# Substitutions in a minibinder against the major tail protein

The starting design is a 64-residue minibinder with an N-terminal loop and two helices, all of which meet its target, the major tail protein. The target sequence may represent just one domain.

Target sequence: MSKSTVVIADRLLCDDRDIGDYVKLTLPELKWKTDTMTGAGIGGDIDVPLYGLAEAMSCQIDLRSVSAENAALVMTPGAHKIEARFNRNAMKSDGSVIKAGTKVFMTGFSAGLSAGSVQRGSAMEGNASLSVYRYRWVEDGQELFLVDQVNQKVKVKGRDYSDALQV

Starting design: SNPYYNENGKGQTKEEVEQILINVIKRYSKKYEEAKAAGDKKKMRITAMLRDLRIRILKLLLGL

Predicted complex (target, then binder):
Amino acid sequence: MSKSTVVIADRLLCDDRDIGDYVKLTLPELKWKTDTMTGAGIGGDIDVPLYGLAEAMSCQIDLRSVSAENAALVMTPGAHKIEARFNRNAMKSDGSVIKAGTKVFMTGFSAGLSAGSVQRGSAMEGNASLSVYRYRWVEDGQELFLVDQVNQKVKVKGRDYSDALQV
Amino acid sequence: SNPYYNENGKGQTKEEVEQILINVIKRYSKKYEEAKAAGDKKKMRITAMLRDLRIRILKLLLGL
Repeated sequence: MSKSTVVIADRLLCDDRDIGDYVKLTLPELKWKTDTMTGAGIGGDIDVPLYGLAEAMSCQIDLRSVSAENAALVMTPGAHKIEARFNRNAMKSDGSVIKAGTKVFMTGFSAGLSAGSVQRGSAMEGNASLSVYRYRWVEDGQELFLVDQVNQKVKVKGRDYSDALQV
Repeated sequence: SNPYYNENGKGQTKEEVEQILINVIKRYSKKYEEAKAAGDKKKMRITAMLRDLRIRILKLLLGL
């Protein structure tokens, strides 16, 4: 019954344009800041997540080569939209195979570019990073989560937790 | 294909993000002062963290 997933198609777009020559996208880690509730001493403290107060999110795009086209897309100061599209194979319990389509949407600020190295006969192997403030995961057309630090949105599987801190 | 994930169906402009951040900063600054007047230290801390997060994002957007 359980799924086995292998990424079998991918695209990466920046501001609705295909980046093309990317090697790897490292997705953000989503962690909530915590508030410690002091309990009965050592081992009794509980870190209570403050939903809506995420730790800094970032993503990294590793490039096979830095080109004028992909550099301009991700290096331009300001906010950029990143969309990653990929499919994965999954096996149903009857042995048939289906494709699971995933879209990941991020909005963030260009935080840095490493152009890599210039050496005859070698790829440059640069990378770009963004400070992410909006992170949305869509699986087979259904939003699994949305975290938007600008608009103060926190949604998980159709439920709105944007006011979870009650302030 | 799926729509963009912001409310506009497209990516937000810099000016839109700036205005949203300013409005959120003002809102939590007000909530902070209300919590301070009420002596509610927990709400003061949380509203300050919410406000300060948006100040940091705004500084990044402005290049400060």

In the binder's loop, Tyr5 lies against target Arg134. Helix 1 gathers Val17, Ile20 and Leu21 around target Val150. On helix 2, Arg45 forms a salt bridge with target Asp35, Arg54 hydrogen-bonds to the backbone of target Gln149, and Ile57, Leu60 and Leu61 cover target Phe109.

All structures and binding effects here are computed, not measured, and may be mistaken. Each variant is built on and compared with the template, the best design up to that point.

## R54H

What happens when histidine replaces binder Arg54 in helix 2?

Prediction: The substitution is predicted to be neutral. Histidine keeps the hydrogen bond to the backbone of target Gln149, which suggests that a shorter donor can serve in this design. Binder Ser1 also picks up target Asp15 and Asp16, with no net benefit. The starting design remains the template.

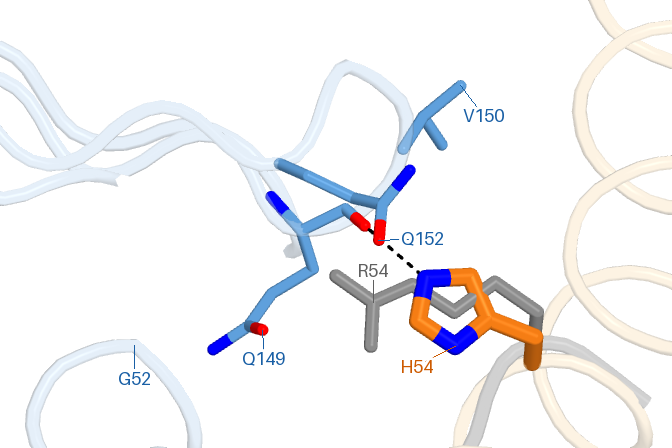
R54H beside target Gln149, Val150 and Gln152, with the old side chain gray, the new one orange and target residues blue. Throughout, dashed lines are the polar contacts of just the one model drawn; the text goes by what most predictions agree on, which may be fewer bonds.

## L53V/R54I/L61R

How does helix 2 respond to two β-branched residues and an arginine near its end?

Prediction: Predicted affinity falls. In the template, binder Leu53 and Arg54 engage target Gln149, and Leu61 rests on target Phe109. The variant cannot be placed reliably, so its contacts are unknown. Isoleucine has no side-chain hydrogen-bond donor, and arginine brings charge to a nonpolar contact; either could contribute.

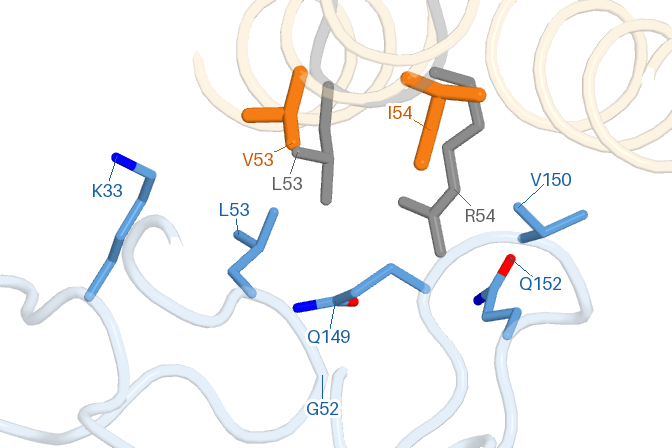
R54I and L53V overlaid on the template's pose, near target Lys33, Gln149 and Val150.

## Y5P/L21F/L60F

What comes of a proline in the loop and a phenylalanine in each helix?

Prediction: This variant is expected to be a weaker binder. Its position on the target is uncertain. Proline removes the aromatic ring that lay against target Arg134 and restricts the backbone, while the phenylalanines may crowd target Val150 and Phe109, where the leucines sat. These effects cannot be separated.

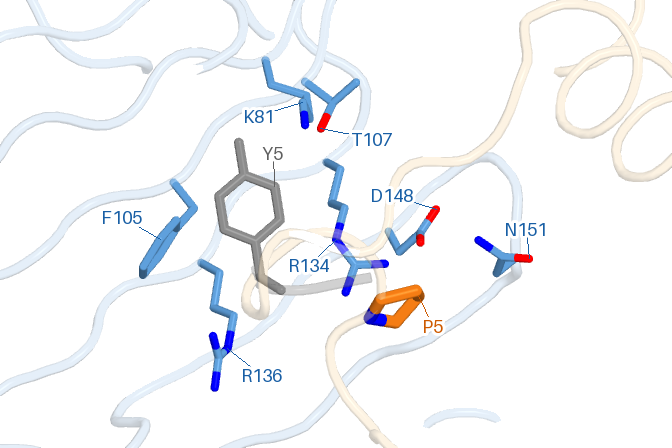
Y5P overlaid on the template's pose, with target Lys81, Arg134 and Asn151.

## P3L/L21F/R45Y

What if L21F comes with substitutions at binder Pro3 and Arg45?

Prediction: The combination is predicted to be deleterious. Pro3, in the loop, has no lasting target contact in the template, but Leu21 meets target Val150 and Arg45 pairs with target Asp35. No dependable binding mode emerges for the variant. Loss of the salt bridge, extra bulk at position 21 and a looser loop are all possible causes.

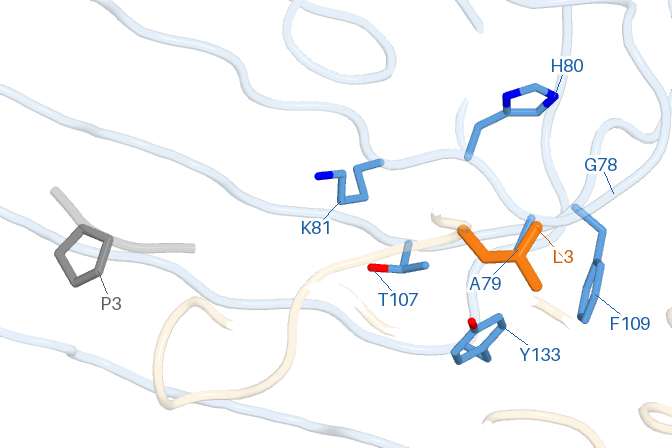
P3L overlaid on the template's pose, near target Ala79, His80, Lys81 and Thr107.

## E7L/R27K/L53Y

How does the binder fare with one substitution each in the loop, helix 1 and helix 2?

Prediction: It becomes a poorer predicted binder. In the template, Glu7 grazes target Asn151 and Lys153, Arg27 hydrogen-bonds to target Gln152, and binder Leu53 leans on target Gln149. The variant's placement is unresolved, so contacts cannot explain the result, although leucine does give up a negative charge near a target lysine.

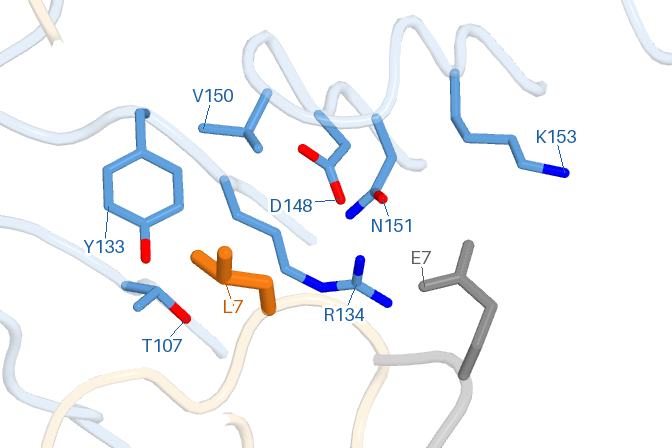
E7L overlaid on the template's pose, with target Arg134, Asn151 and Lys153.

## K42Q

Does it matter if binder Lys42, in helix 2, becomes an uncharged glutamine?

Prediction: Predicted affinity stays about the same. Lysine only brushes target Asp35, whereas glutamine settles against target Met37. The binder shifts, bringing its Val24 against target Gln152. The charge at position 42 appears dispensable in this design, and the template is unchanged.

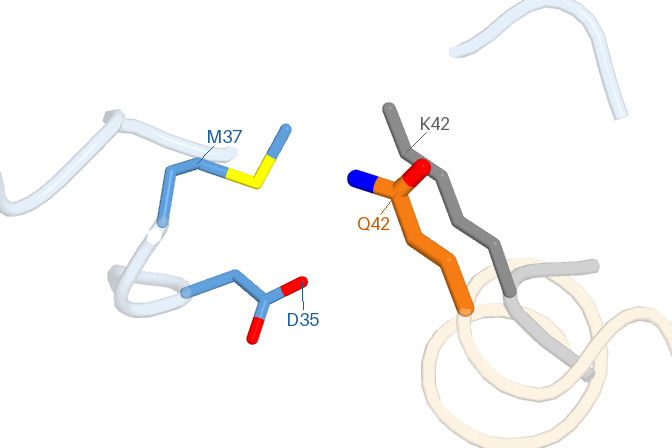
K42Q with target Asp35 and Met37.

## K10E/V24A/M49A

What follows from reversing a loop charge and putting an alanine in each helix?

Prediction: Predicted affinity rises sharply, and this variant becomes the template. Binder Met49 touched target Lys33, Leu50 and Leu53, of which alanine keeps only Leu53. Ala24 gives up valine's faint contact with target Val150 and Gln152, and position 10 has no persistent partner before or after.

The binder moves and its loop engages: Ser1 meets target Asp15, the Pro3 backbone hydrogen-bonds to target Thr107, and Tyr5 bonds to target Lys81. Meanwhile, Tyr28 leaves target Gln152 and Ile57 leaves target Phe109. Smaller side chains may permit this reseating, but no single substitution can be credited.

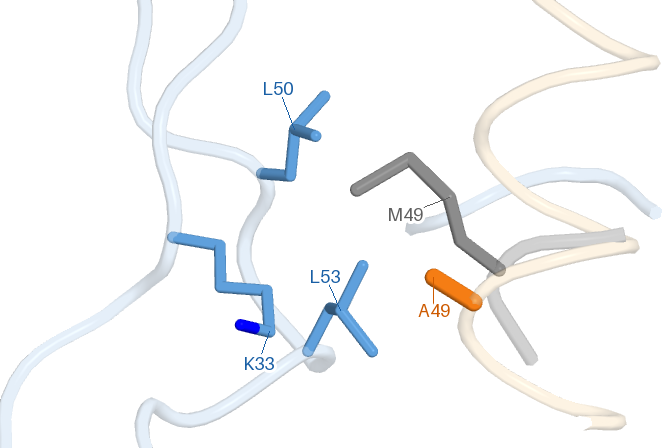
M49A with target Lys33, Leu50 and Leu53.

## I57D

What does aspartate do in place of binder Ile57 in helix 2?

Prediction: The variant is expected to be a much weaker binder. Isoleucine nestles among target Tyr133, Gln149 and Val150, and with aspartate there is no trustworthy arrangement of the complex. Burying a carboxylate against this largely nonpolar patch probably strips away its water while sacrificing hydrophobic packing.

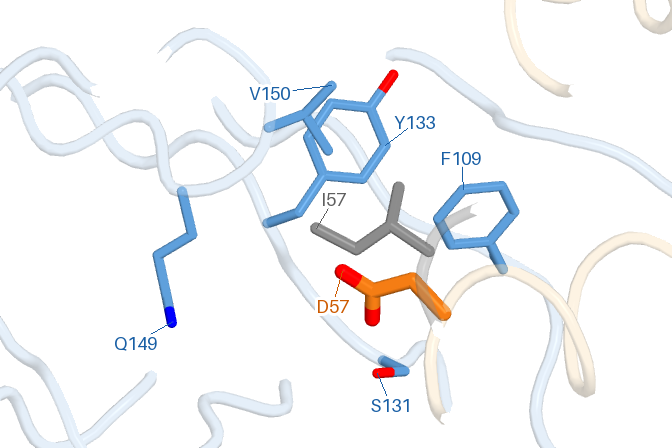
I57D with target Phe109, Tyr133, Gln149 and Val150.

## K43M/L53I/R54Y

How do methionine, isoleucine and tyrosine work together along helix 2?

Prediction: They are predicted to be strongly deleterious. Yet Met43 still touches target Val167, and Ile53 keeps target Gln149 while adding Lys33. Tyr54 preserves arginine's hydrogen bonds to target Gln149 and Gln152 and lies against Val150. Elsewhere, the loop gains bonds to target Asn151, but Pro3 loses target Lys81 and Thr107. With so much retained, the contacts do not clearly explain the drop.

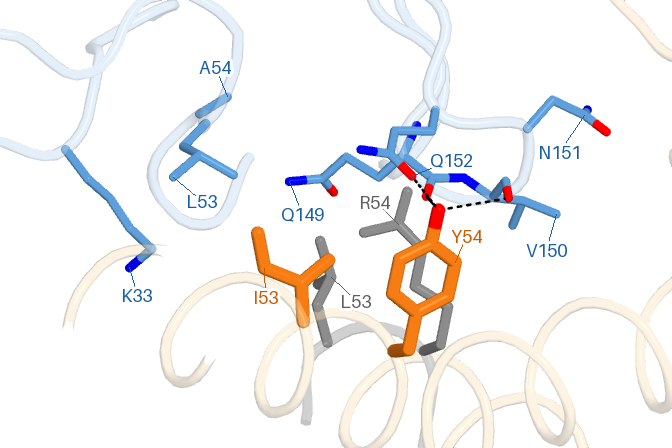
R54Y and L53I with target Lys33, Gln149, Val150 and Gln152.

## I57R

What about a positive charge at binder position 57?

Prediction: Predicted affinity falls steeply. Isoleucine fitted against target Tyr133, Gln149 and Val150, whereas the arginine variant has no well-defined placement. Since charges of both signs fare badly, the site probably calls for a compact hydrophobic side chain.

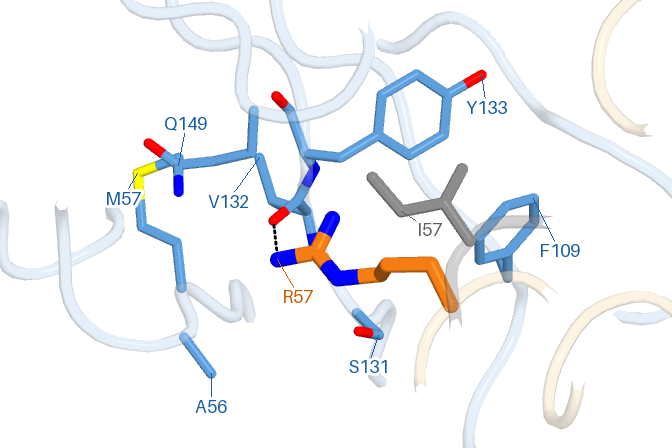
I57R with target Phe109, Ser131, Tyr133 and Gln149.

## I20E/R45Y/I46V

What is the effect of glutamate in helix 1 alongside tyrosine and valine in helix 2?

Prediction: The result is a far poorer predicted binder. Glu20 abandons isoleucine's contact with target Val150 and only skims Asn151, and binder Val17 loses Val150 too. Tyr45 trades the salt bridge to target Asp35 for contact with target Leu50, while Val46 keeps the partners isoleucine had. Disruption of the hydrophobic cluster around Val150 is a plausible cause, as is the lost charge pair.

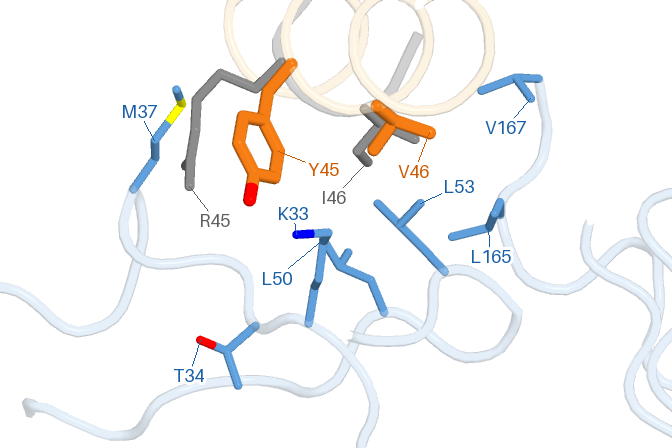
I46V and R45Y with target Leu50, Leu165 and Val167.

## E7Y/L50M/R54N

What happens with tyrosine in the loop, and methionine and asparagine in helix 2?

Prediction: A large fall in affinity is predicted. Glu7 rested against target Lys153, whereas tyrosine makes only glancing contact with target Ala79, Thr107 and Tyr133. Met50 retains target Leu53 and Leu165. Asn54 still bonds to target Gln152 but loses the Gln149 backbone.

The binder shifts, so that Glu10 pairs with target Arg134 and Lys153 but also approaches the like-charged Asp148. Ser1 and Pro3 lose contacts. The displaced loop and the shorter reach at position 54 may both matter.

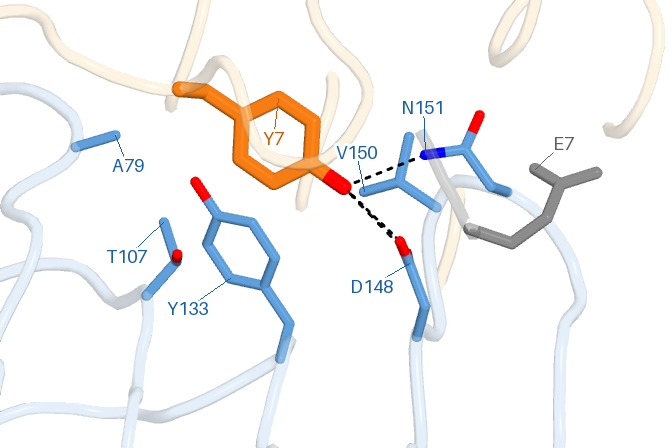
E7Y with the template overlaid on the variant's pose, near target Ala79, Thr107 and Tyr133.

## R54D

How does reversing the charge of binder Arg54 play out by itself?

Prediction: The substitution is predicted to be highly deleterious. Arginine hydrogen-bonds to target Gln152 and the Gln149 backbone, while aspartate makes neither bond and hardly reaches Gln149. Binder Ile57 loses Gln149 as well. Given that histidine was tolerated in the starting design, this position seems to need reach and a hydrogen-bond donor, though the Tyr54 variant shows that keeping the bonds is no guarantee.

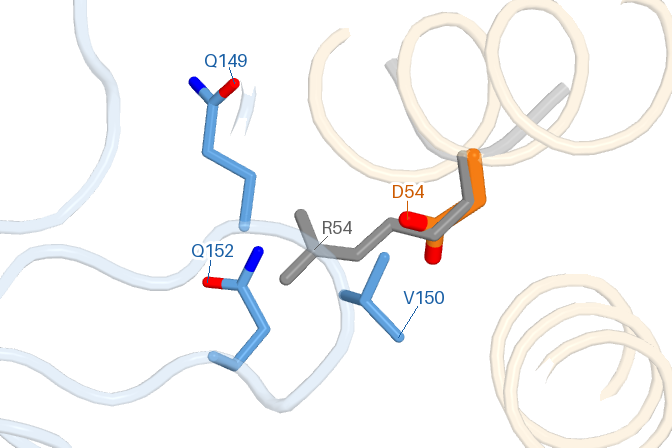
R54D with target Gln149, Val150 and Gln152.

## I46L

What changes when binder Ile46, in helix 2, becomes its isomer leucine?

Prediction: This variant is expected to be a stronger binder, and it becomes the template. Isoleucine touched target Leu50, Leu165 and Val167; leucine turns to target Leu53. Binder Gln12 and the Tyr5 backbone gain hydrogen bonds to target Asn151, and Arg27 meets target Gln166, although binder Thr47, Ala49 and Leu50 lose some packing.

Moving the side-chain branch outward may let the helix sit more comfortably. The Asn151 bonds also appeared with K43M/L53I/R54Y, so they are unlikely to be the whole explanation.

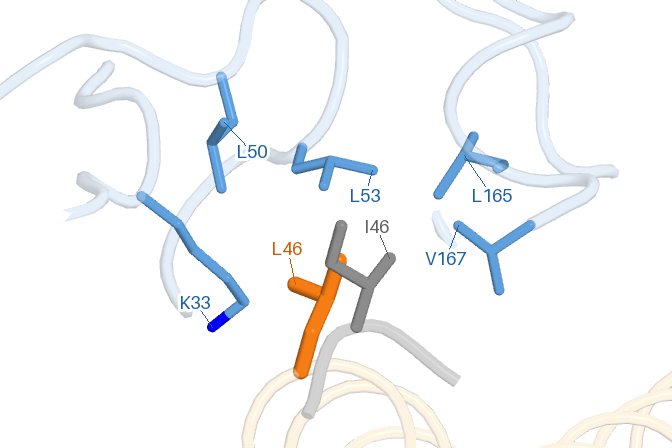
I46L with target Leu50, Leu53, Leu165 and Val167.

## P3S/Y5A/A49S

What do small residues at loop positions 3 and 5 do, together with serine in helix 2?

Prediction: Predicted affinity falls a long way. Pro3 lay along target Ala79, His80 and Lys81 and bonded to Thr107, while Tyr5 engaged target Lys81, Arg134 and Asn151. Neither replacement holds a steady contact, and Ser1 lets go of target Asp15. Ser49 gains a hydrogen bond to target Lys33, which alanine only grazed. Release of the loop is the likeliest cause.

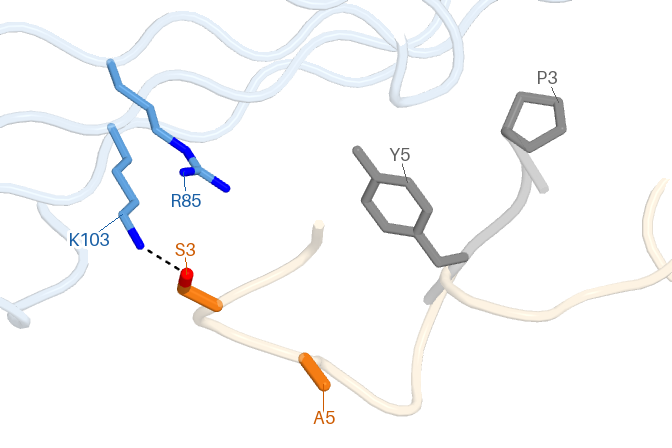
Y5A and P3S with the template overlaid on the variant's pose, near target Arg85 and Lys103.

## Y5E/L50M/I57V

How does glutamate in the loop combine with two conservative substitutions in helix 2?

Prediction: This is a much poorer predicted binder. In the template, Tyr5 lies against target Lys81 and Arg134, binder Leu50 against target Leu53 and Val167, and Ile57 against target Tyr133. The variant cannot be positioned with confidence. Glutamate complements the basic residues in charge but may be no substitute for a broad ring, and valine may underfill its site.

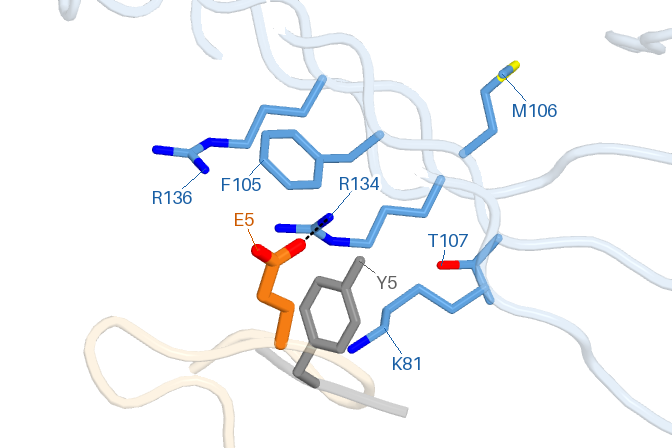
Y5E with target Lys81, Thr107 and Arg134.

## K10E/V24A/I46L/M49A

The best design overall carries K10E/V24A/M49A and the later I46L. It is expected to be a far stronger binder than the starting design, and its interface is modelled with confidence.

Final design: SNPYYNENGEGQTKEEVEQILINAIKRYSKKYEEAKAAGDKKKMRLTAALRDLRIRILKLLLGL

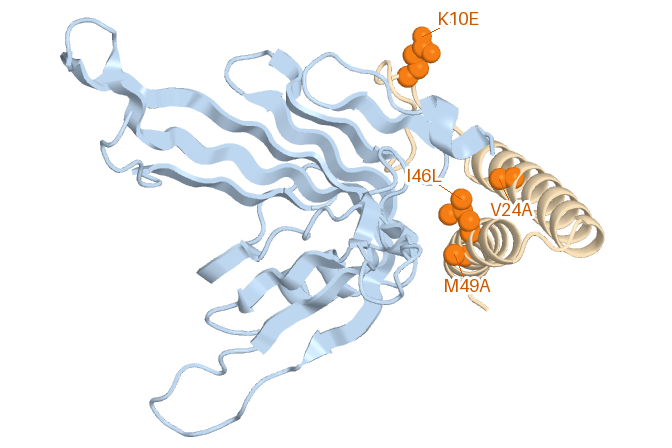
The final complex, with the target pale blue, the binder pale orange and the side chains of K10E/V24A/I46L/M49A as orange spheres.

## What does this target want from a binder?

The clearest evidence comes from single substitutions in helix 2. The predictions favor hydrophobic isoleucine at binder position 57 against target Tyr133, a donor such as arginine at 54 that reaches the target Gln149 backbone, and leucine over isoleucine at 46, beside target Leu53. They disfavor aspartate or arginine at 57 and aspartate at 54.

Combined substitutions give more tentative guidance. The predictions favor keeping the binder's rigid Pro3 and aromatic Tyr5 on the surface around target Lys81 and Arg134. They also favor aliphatic residues at 17, 20 and 21 around target Val150, leucines at 60 and 61 on target Phe109, and alanines at 24 and 49 in company with Glu10. Variants that trim the loop's anchors, put a charge at 20 or enlarge 21 to phenylalanine are all predicted to bind more weakly.